# Side-chain replacements in a minibinder against the ribonuclease P protein component

The target was the ribonuclease P protein component from Pseudomonadota.

Target sequence: MGDQSPDVDQADHHFRDAYRLRKTDEYSSVFAFKRAIKGRYLIVHFRPNGGDTARLGVVVAKKLARRAVERNRIKRVVREGFRLQRGTLPALDMIVRLHRPLKDATRTSVHEDLSGLLRRLPG

Starting binder sequence: QYDFKEDVKEFKKLLKKYREKGLSEKKMFKLFVKFMNEYFGFPYSPSAEPYYREFYKEFVKKVEAQE

Predicted structure:
Amino acid sequence: MGDQSPDVDQADHHFRDAYRLRKTDEYSSVFAFKRAIKGRYLIVHFRPNGGDTARLGVVVAKKLARRAVERNRIKRVVREGFRLQRGTLPALDMIVRLHRPLKDATRTSVHEDLSGLLRRLPG
Amino acid sequence: QYDFKEDVKEFKKLLKKYREKGLSEKKMFKLFVKFMNEYFGFPYSPSAEPYYREFYKEFVKKVEAQE
Repeated sequence: MGDQSPDVDQADHHFRDAYRLRKTDEYSSVFAFKRAIKGRYLIVHFRPNGGDTARLGVVVAKKLARRAVERNRIKRVVREGFRLQRGTLPALDMIVRLHRPLKDATRTSVHEDLSGLLRRLPG
Repeated sequence: QYDFKEDVKEFKKLLKKYREKGLSEKKMFKLFVKFMNEYFGFPYSPSAEPYYREFYKEFVKKVEAQE
């Protein structure tokens, strides 16, 4: 009996990953374009991708978040904010980068910072 | 255009921290790759080397200009 259905998450993982930058050279290409906008905590580096949809990479320096669980939490907040707005974003490859510590910053503060930055993207 | 000014300052601090006189270009590039990994959070791969080489040249030039 195969009625113990596989978790739909496996199919969702494939679709969620379609909008992520994966290769190091893709990240380097965005940084080399030298366009960015700065928020309170985050920087969004970006370049046009010639395609139909926005794509996201997220980087969090070990200097700013020493523990892996902390870095992954920040990445998750950014990915969720991108996912919620993706349908309205221009076709840019973008890298969201933390540029200062999140001392007293809340999940809401980071989300608001990202939302403001995404509204400022050209296109 | 984003000029990486604050990032260049961080790379300069890393160079001072290691205090190695007479670093070869090979060792300097290795230090820059470490900087990109640990301070940018961006991992290296061989396919990205041309972009890293271009940035390395730019960062080294900008560190020297700040001196």

All structures and changes in binding described here came from prediction, and none from measurement.

## 1. Y39F

Y39, in the binder's second helix, lay against target K63 and was replaced with phenylalanine. The design scored about level with the starting sequence, which remained the running best. F39 still touched K63, although binder E38 lost its backbone hydrogen bond with target K62 and binder F42 lost contact with target S28. The tyrosine hydroxyl therefore seemed to contribute little.

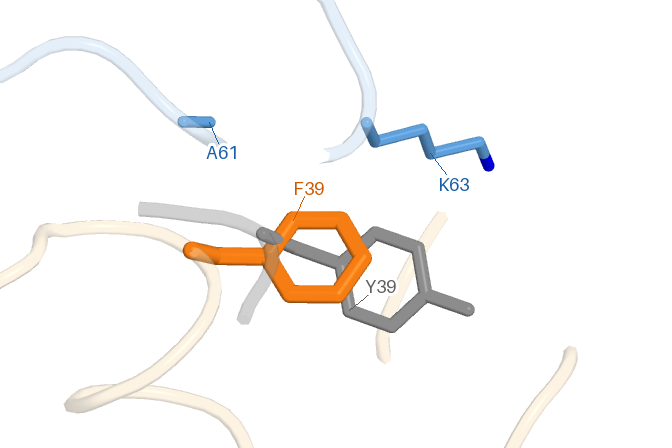
Y39F near target A61 and K63, with the old side chain in gray, the new one in orange and target residues in blue. Each close-up shows one of several predicted models, with close polar atoms joined by dashes; the discussion ignores those that don't recur across predictions.

## 2. A48K

A48K put a long, charged side chain in the binder's third helix, where alanine had rested against target T24. Computed binding went down sharply, and the binder could no longer be placed reliably on the target. A space suited to a methyl group may have been too tight for lysine.

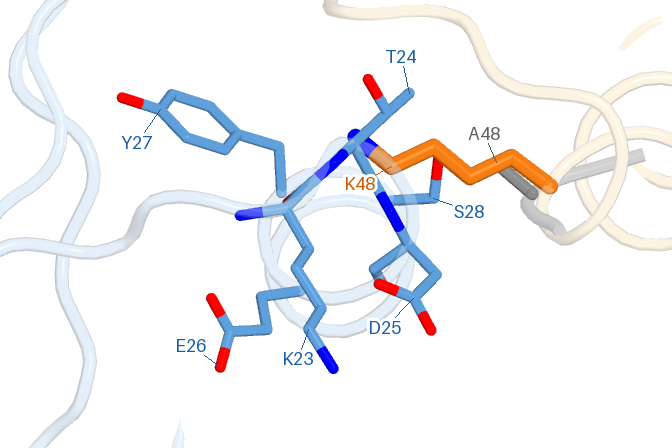
A48K laid onto the earlier design's pose, beside target residues K23 through S28.

## 3. Q1S

The binder's N-terminal residue, Q1, touched target K34 and was shortened to serine. This design scored below the running best, and its position on the target was uncertain. Serine may have been too short to reproduce the contact that glutamine made with the lysine.

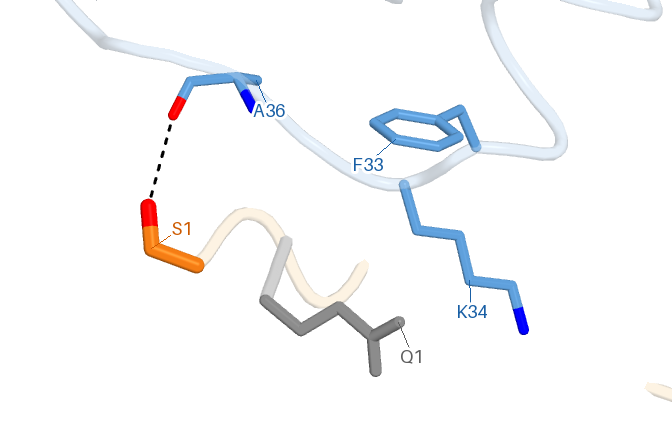
Q1S with target F33, K34 and A36.

## 4. Y2I

Binder Y2 formed a backbone-to-backbone hydrogen bond with target K34, lay against A36 and H45, and hydrogen-bonded to R97. With isoleucine in its place, computed binding fell steeply. No dependable arrangement of the complex emerged. Isoleucine has neither a flat ring nor a hydroxyl, so it probably could not serve both the nonpolar and polar parts of this patch.

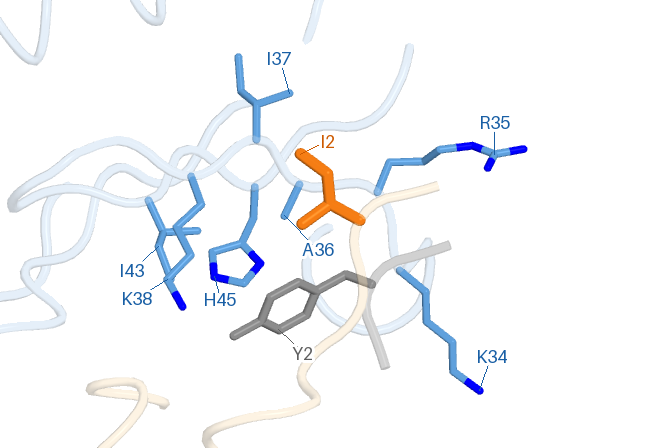
Y2I among target K34, A36, I43 and H45.

## 5. Y51K

Lysine replaced Y51, a residue of the binder's third helix that covered target S28 and S29. The design scored far below the running best and had no well-defined binding mode. A broad ring likely covered these small residues better than a flexible chain, and added positive charge may have been unwelcome on a target rich in lysine and arginine.

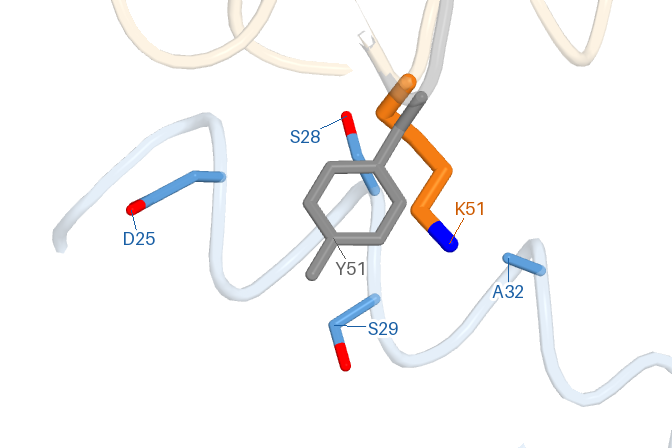
Y51K superimposed on the earlier design's pose, with target D25, S28, S29 and A32.

## 6. S47Y

S47, also in the binder's third helix, only grazed target D25 before it was enlarged to tyrosine. A large drop in computed binding followed, and the placement of the binder became unreliable. As at neighboring position 48, there may have been little room for a bulky side chain.

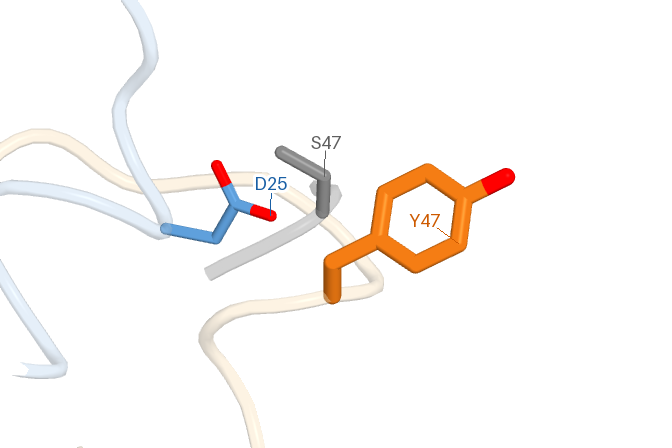
S47Y next to target D25.

## 7. F4V

F4V altered the binder's N-terminal loop, where the phenylalanine leaned on target H45. It scored far below the starting sequence, which was still the running best. The complex was too uncertain for new contacts to be assigned, but valine plausibly lacked the reach and surface of the aromatic ring.

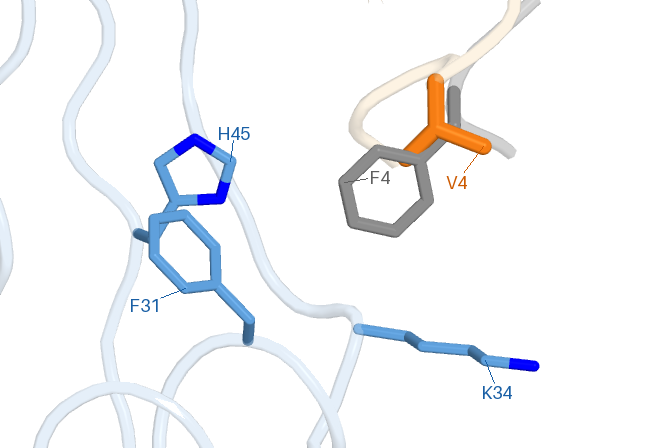
F4V with target F31, K34 and H45.

## 8. F42I

F42, in the loop between the binder's second and third helices, contacted target T24, Y27, S28 and F31. When it was replaced with isoleucine, computed binding went up, and this design became the running best. I42 kept the contacts with T24, Y27 and F31 but not S28, and binder E38 lost its backbone hydrogen bond with target K62. These losses did not explain the gain, though a smaller hydrophobic side chain may have fitted the target helix more comfortably.

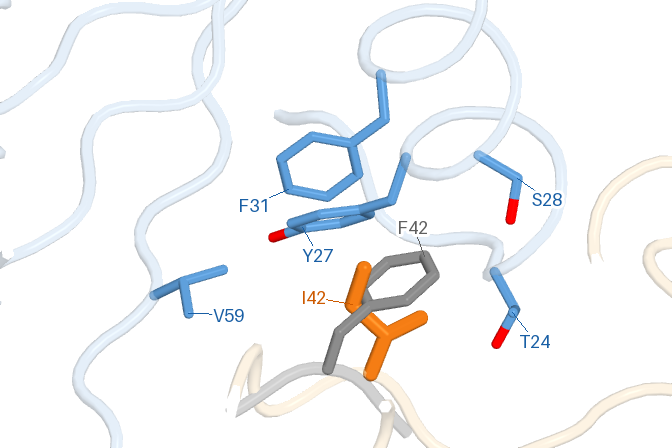
F42I against target T24, Y27, S28 and F31.

## 9. E10L

With F42I carried forward, leucine replaced E10, which formed a salt bridge from the binder's first helix to target K63. The design fell far below the running best, with no trustworthy placement on the target. Leucine cannot pair with a charged amine, so the loss of the salt bridge was a likely cause.

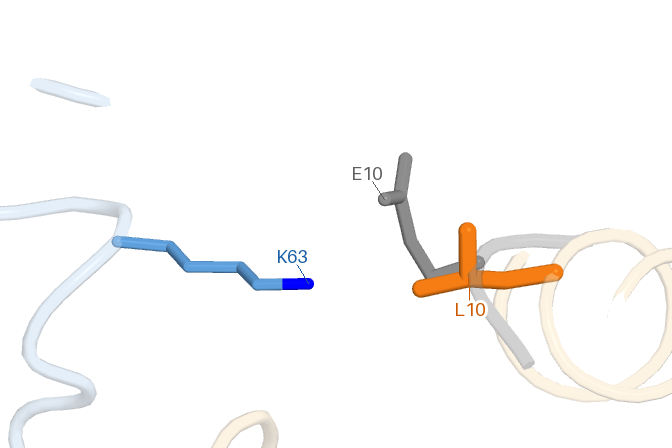
E10L beside target K63.

## 10. F55H

In the binder's third helix, F55 sat against target F31 and A32 and was exchanged for histidine. Computed binding dropped markedly, and the geometry of the complex was left unresolved. The smaller, more polar ring was probably a poor partner for these two nonpolar residues.

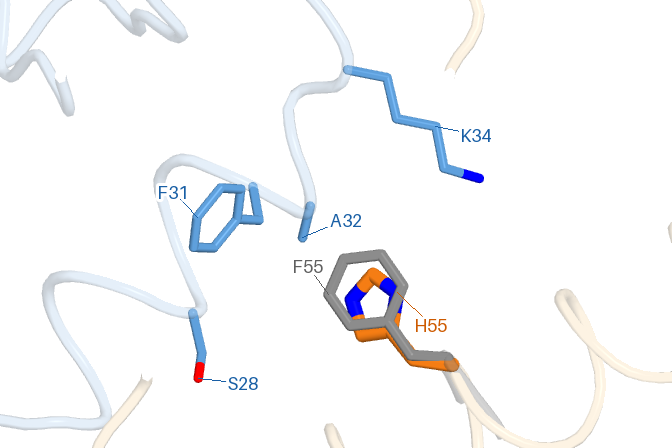
F55H laid onto the earlier design's pose, near target S28, F31, A32 and K34.

## 11. E6F

E6F placed an aromatic ring in the binder's first helix, where glutamate had formed a salt bridge with target K38. This design scored far below the running best and lacked a reliable bound structure. Together with E10L, it suggested that hydrophobic bulk could not stand in for negative charge opposite these target lysines.

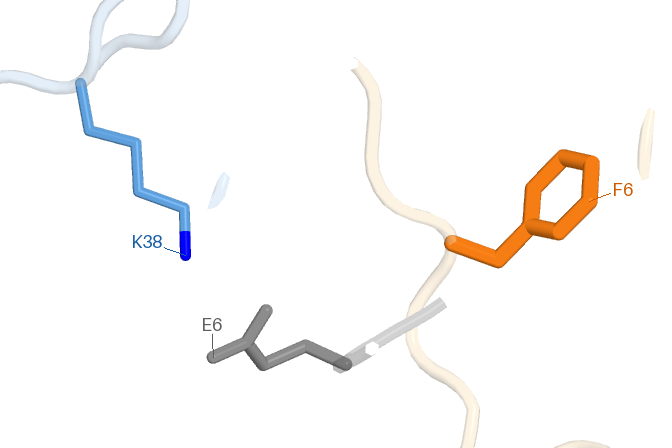
E6F overlaid on the earlier design's pose, with target K38.

## 12. E58Q

E58, in the binder's third helix, formed a salt bridge with target K34. Replacing it with glutamine sent computed binding down a long way and left the binder's position in doubt. Because glutamine is close to glutamate in size and can still form hydrogen bonds, the result pointed to the charge itself as the important feature.

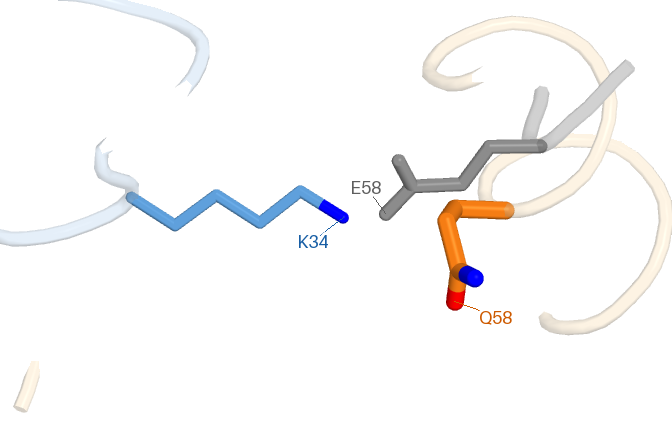
E58Q beside target K34.

## 13. E58H

The same binder glutamate, paired with target K34 in the running best, was next replaced with histidine. The design again scored far lower, and its contacts could not be assigned with confidence. Histidine is mostly uncharged at neutral pH, so both replacements were consistent with a need for an acidic residue here.

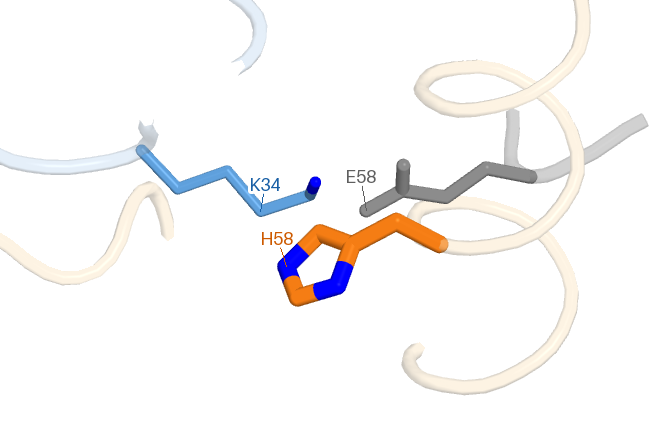
E58H beside target K34.

## 14. F40M

Methionine replaced F40, which lay at the end of the binder's second helix against target F31 and R97. Computed binding went down substantially, and no clear binding mode was found. Hydrophobicity alone appeared insufficient, perhaps because a rigid ring can meet both an aromatic neighbor and an arginine in ways that a flexible chain cannot.

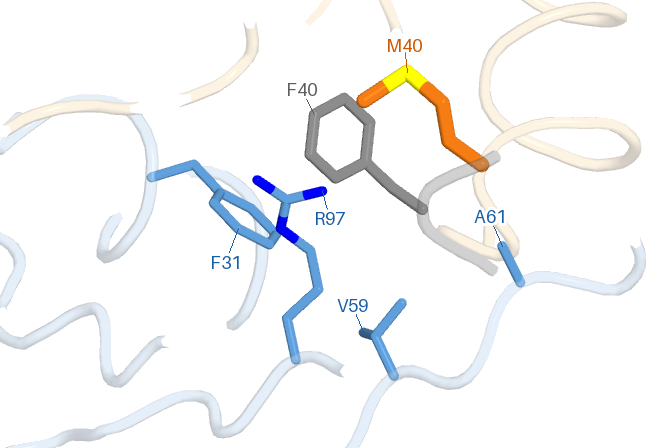
F40M among target F31, V59, A61 and R97.

## 15. Y39N

In the running best, which carried only F42I, binder Y39 made just glancing contact with target A61 and R97. The design with asparagine at this position scored above it, making F42I/Y39N the running best.

N39 hydrogen-bonded to target K63 and, through its backbone, to target R97. Binder E38 gained contact with target A61 and a hydrogen bond to the backbone of K62, while binder F4 exchanged target H45 for K34. Binder Y2 lost its hydrogen bond to target R97, and binder I42 lost contact with target Y27. Since Y39F had earlier made little difference, the benefit probably came from a compact polar group that could engage K63, possibly helped by the surrounding adjustments.

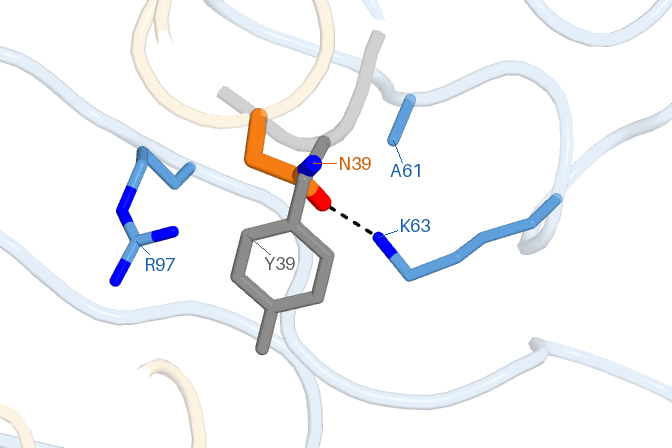
Y39N with target A61, K63 and R97.

## 16. F4P

Binder F4, now resting against target F31 and K34, was replaced with proline. The result was a steep fall in computed binding, with no dependable model of the complex. Like valine before it, proline removed the aromatic ring, and its constrained backbone may also have distorted the N-terminal loop.

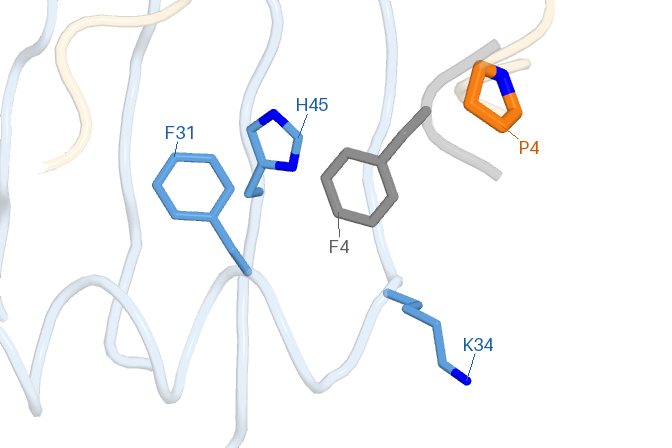
F4P near target F31, K34 and H45.

## 17. F55W

F55W enlarged the binder ring that, in the running best, touched target S28, F31 and A32. Computed binding rose, and F42I/Y39N/F55W became the running best. W55 retained the contacts with F31 and A32 and formed a hydrogen bond to S28, while binder Y2 regained its hydrogen bond to target R97. Tryptophan likely suited this patch by combining a broad nonpolar face with a hydrogen-bond donor. Histidine can also donate a hydrogen bond, but it had offered much less nonpolar surface.

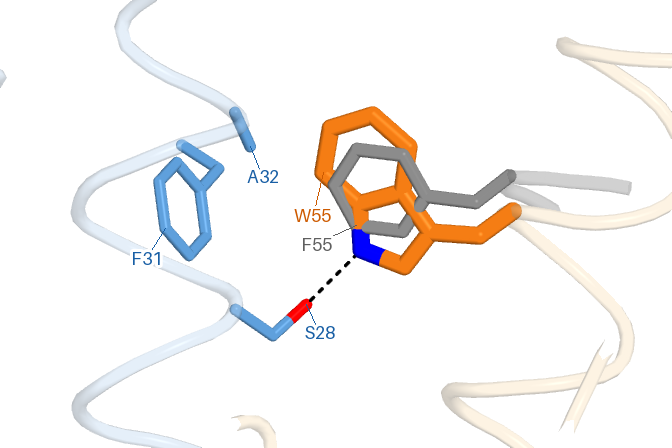
F55W against target S28, F31 and A32.

## 18. Q1N

Binder Q1, still lying against target K34, was shortened by one methylene group to asparagine. The design scored far below the running best. N1 only brushed target K34 and R35. Farther away, binder E38 lost both its contact and its hydrogen bond with target K62, and binder N39 lost its backbone hydrogen bond to target R97. As with Q1S, the length of glutamine seemed to matter, although the local change did not readily explain the distant losses.

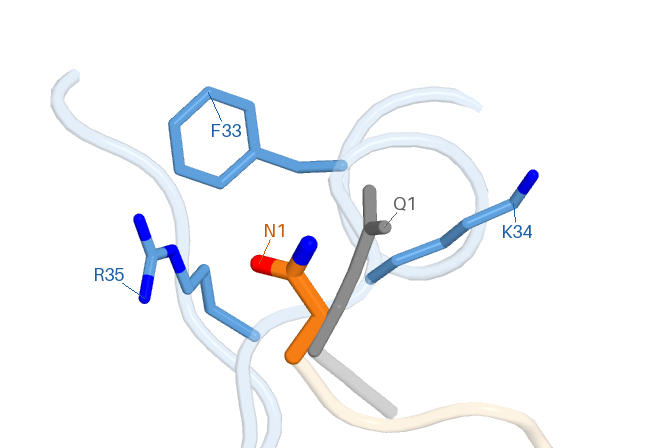
Q1N with target F33, K34 and R35.

## 19. K27E

K27E reversed a charge in the binder's second helix, at a position with no persistent target contact. Computed binding was essentially unchanged, and the replacement was not carried forward. E27 likewise found no stable partner on the target, and binder Y2 lost its hydrogen bond to target R97. Extra negative charge apparently offered little when placed away from the interface.

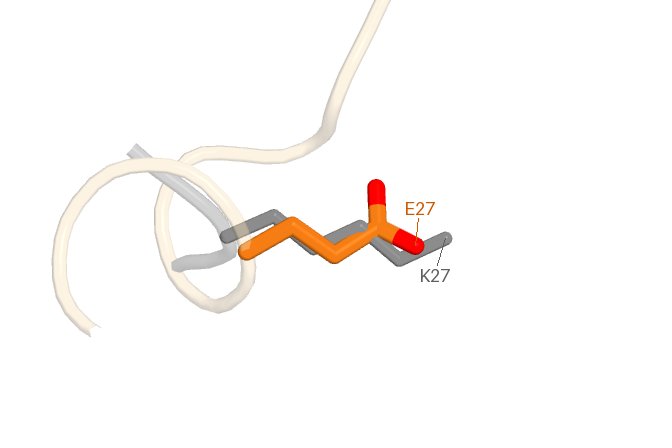
K27E, with no target residue close enough to be drawn.

## What the target wants from a binder

The best design overall was F42I/Y39N/F55W, which scored far above the starting sequence and had a confidently predicted interface.

Final binder sequence: QYDFKEDVKEFKKLLKKYREKGLSEKKMFKLFVKFMNENFGIPYSPSAEPYYREWYKEFVKKVEAQE

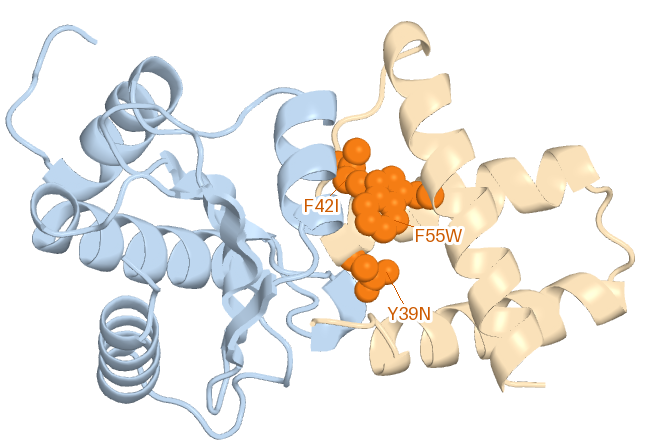
The whole final complex, with the target in pale blue, the binder in pale orange and side chains that differ from the start as orange spheres.

The predictions favored a hydrophobic center around target F31, formed by binder F4, F40, I42 and W55. Shape appeared to matter at each site: phenylalanine was preferred to the alternatives tried at positions 4 and 40, isoleucine to phenylalanine at 42, and tryptophan at 55, where it also hydrogen-bonded to target S28. Along target T24, D25 and S28, they favored tyrosine at binder position 51 and small residues at 47 and 48.

Around this center, the predictions favored acidic and polar partners for the target's basic residues. Binder E6, E10 and E58 paired with target K38, K63 and K34, respectively, and asparagine at binder position 39 engaged target K63 and R97. At the binder's N terminus, the longer amide of Q1 and the ring of Y2 were preferred beside target K34 and the adjoining strands. Binder D7, E38 and P43 also made polar contacts, but their importance was not tested by replacement.

The changes to avoid, according to the predictions, were removing the charge from the tested salt bridges, shortening residue 1, crowding positions 47 and 48, and giving up the large aromatic side chains at binder positions 2, 4, 40, 51 and 55.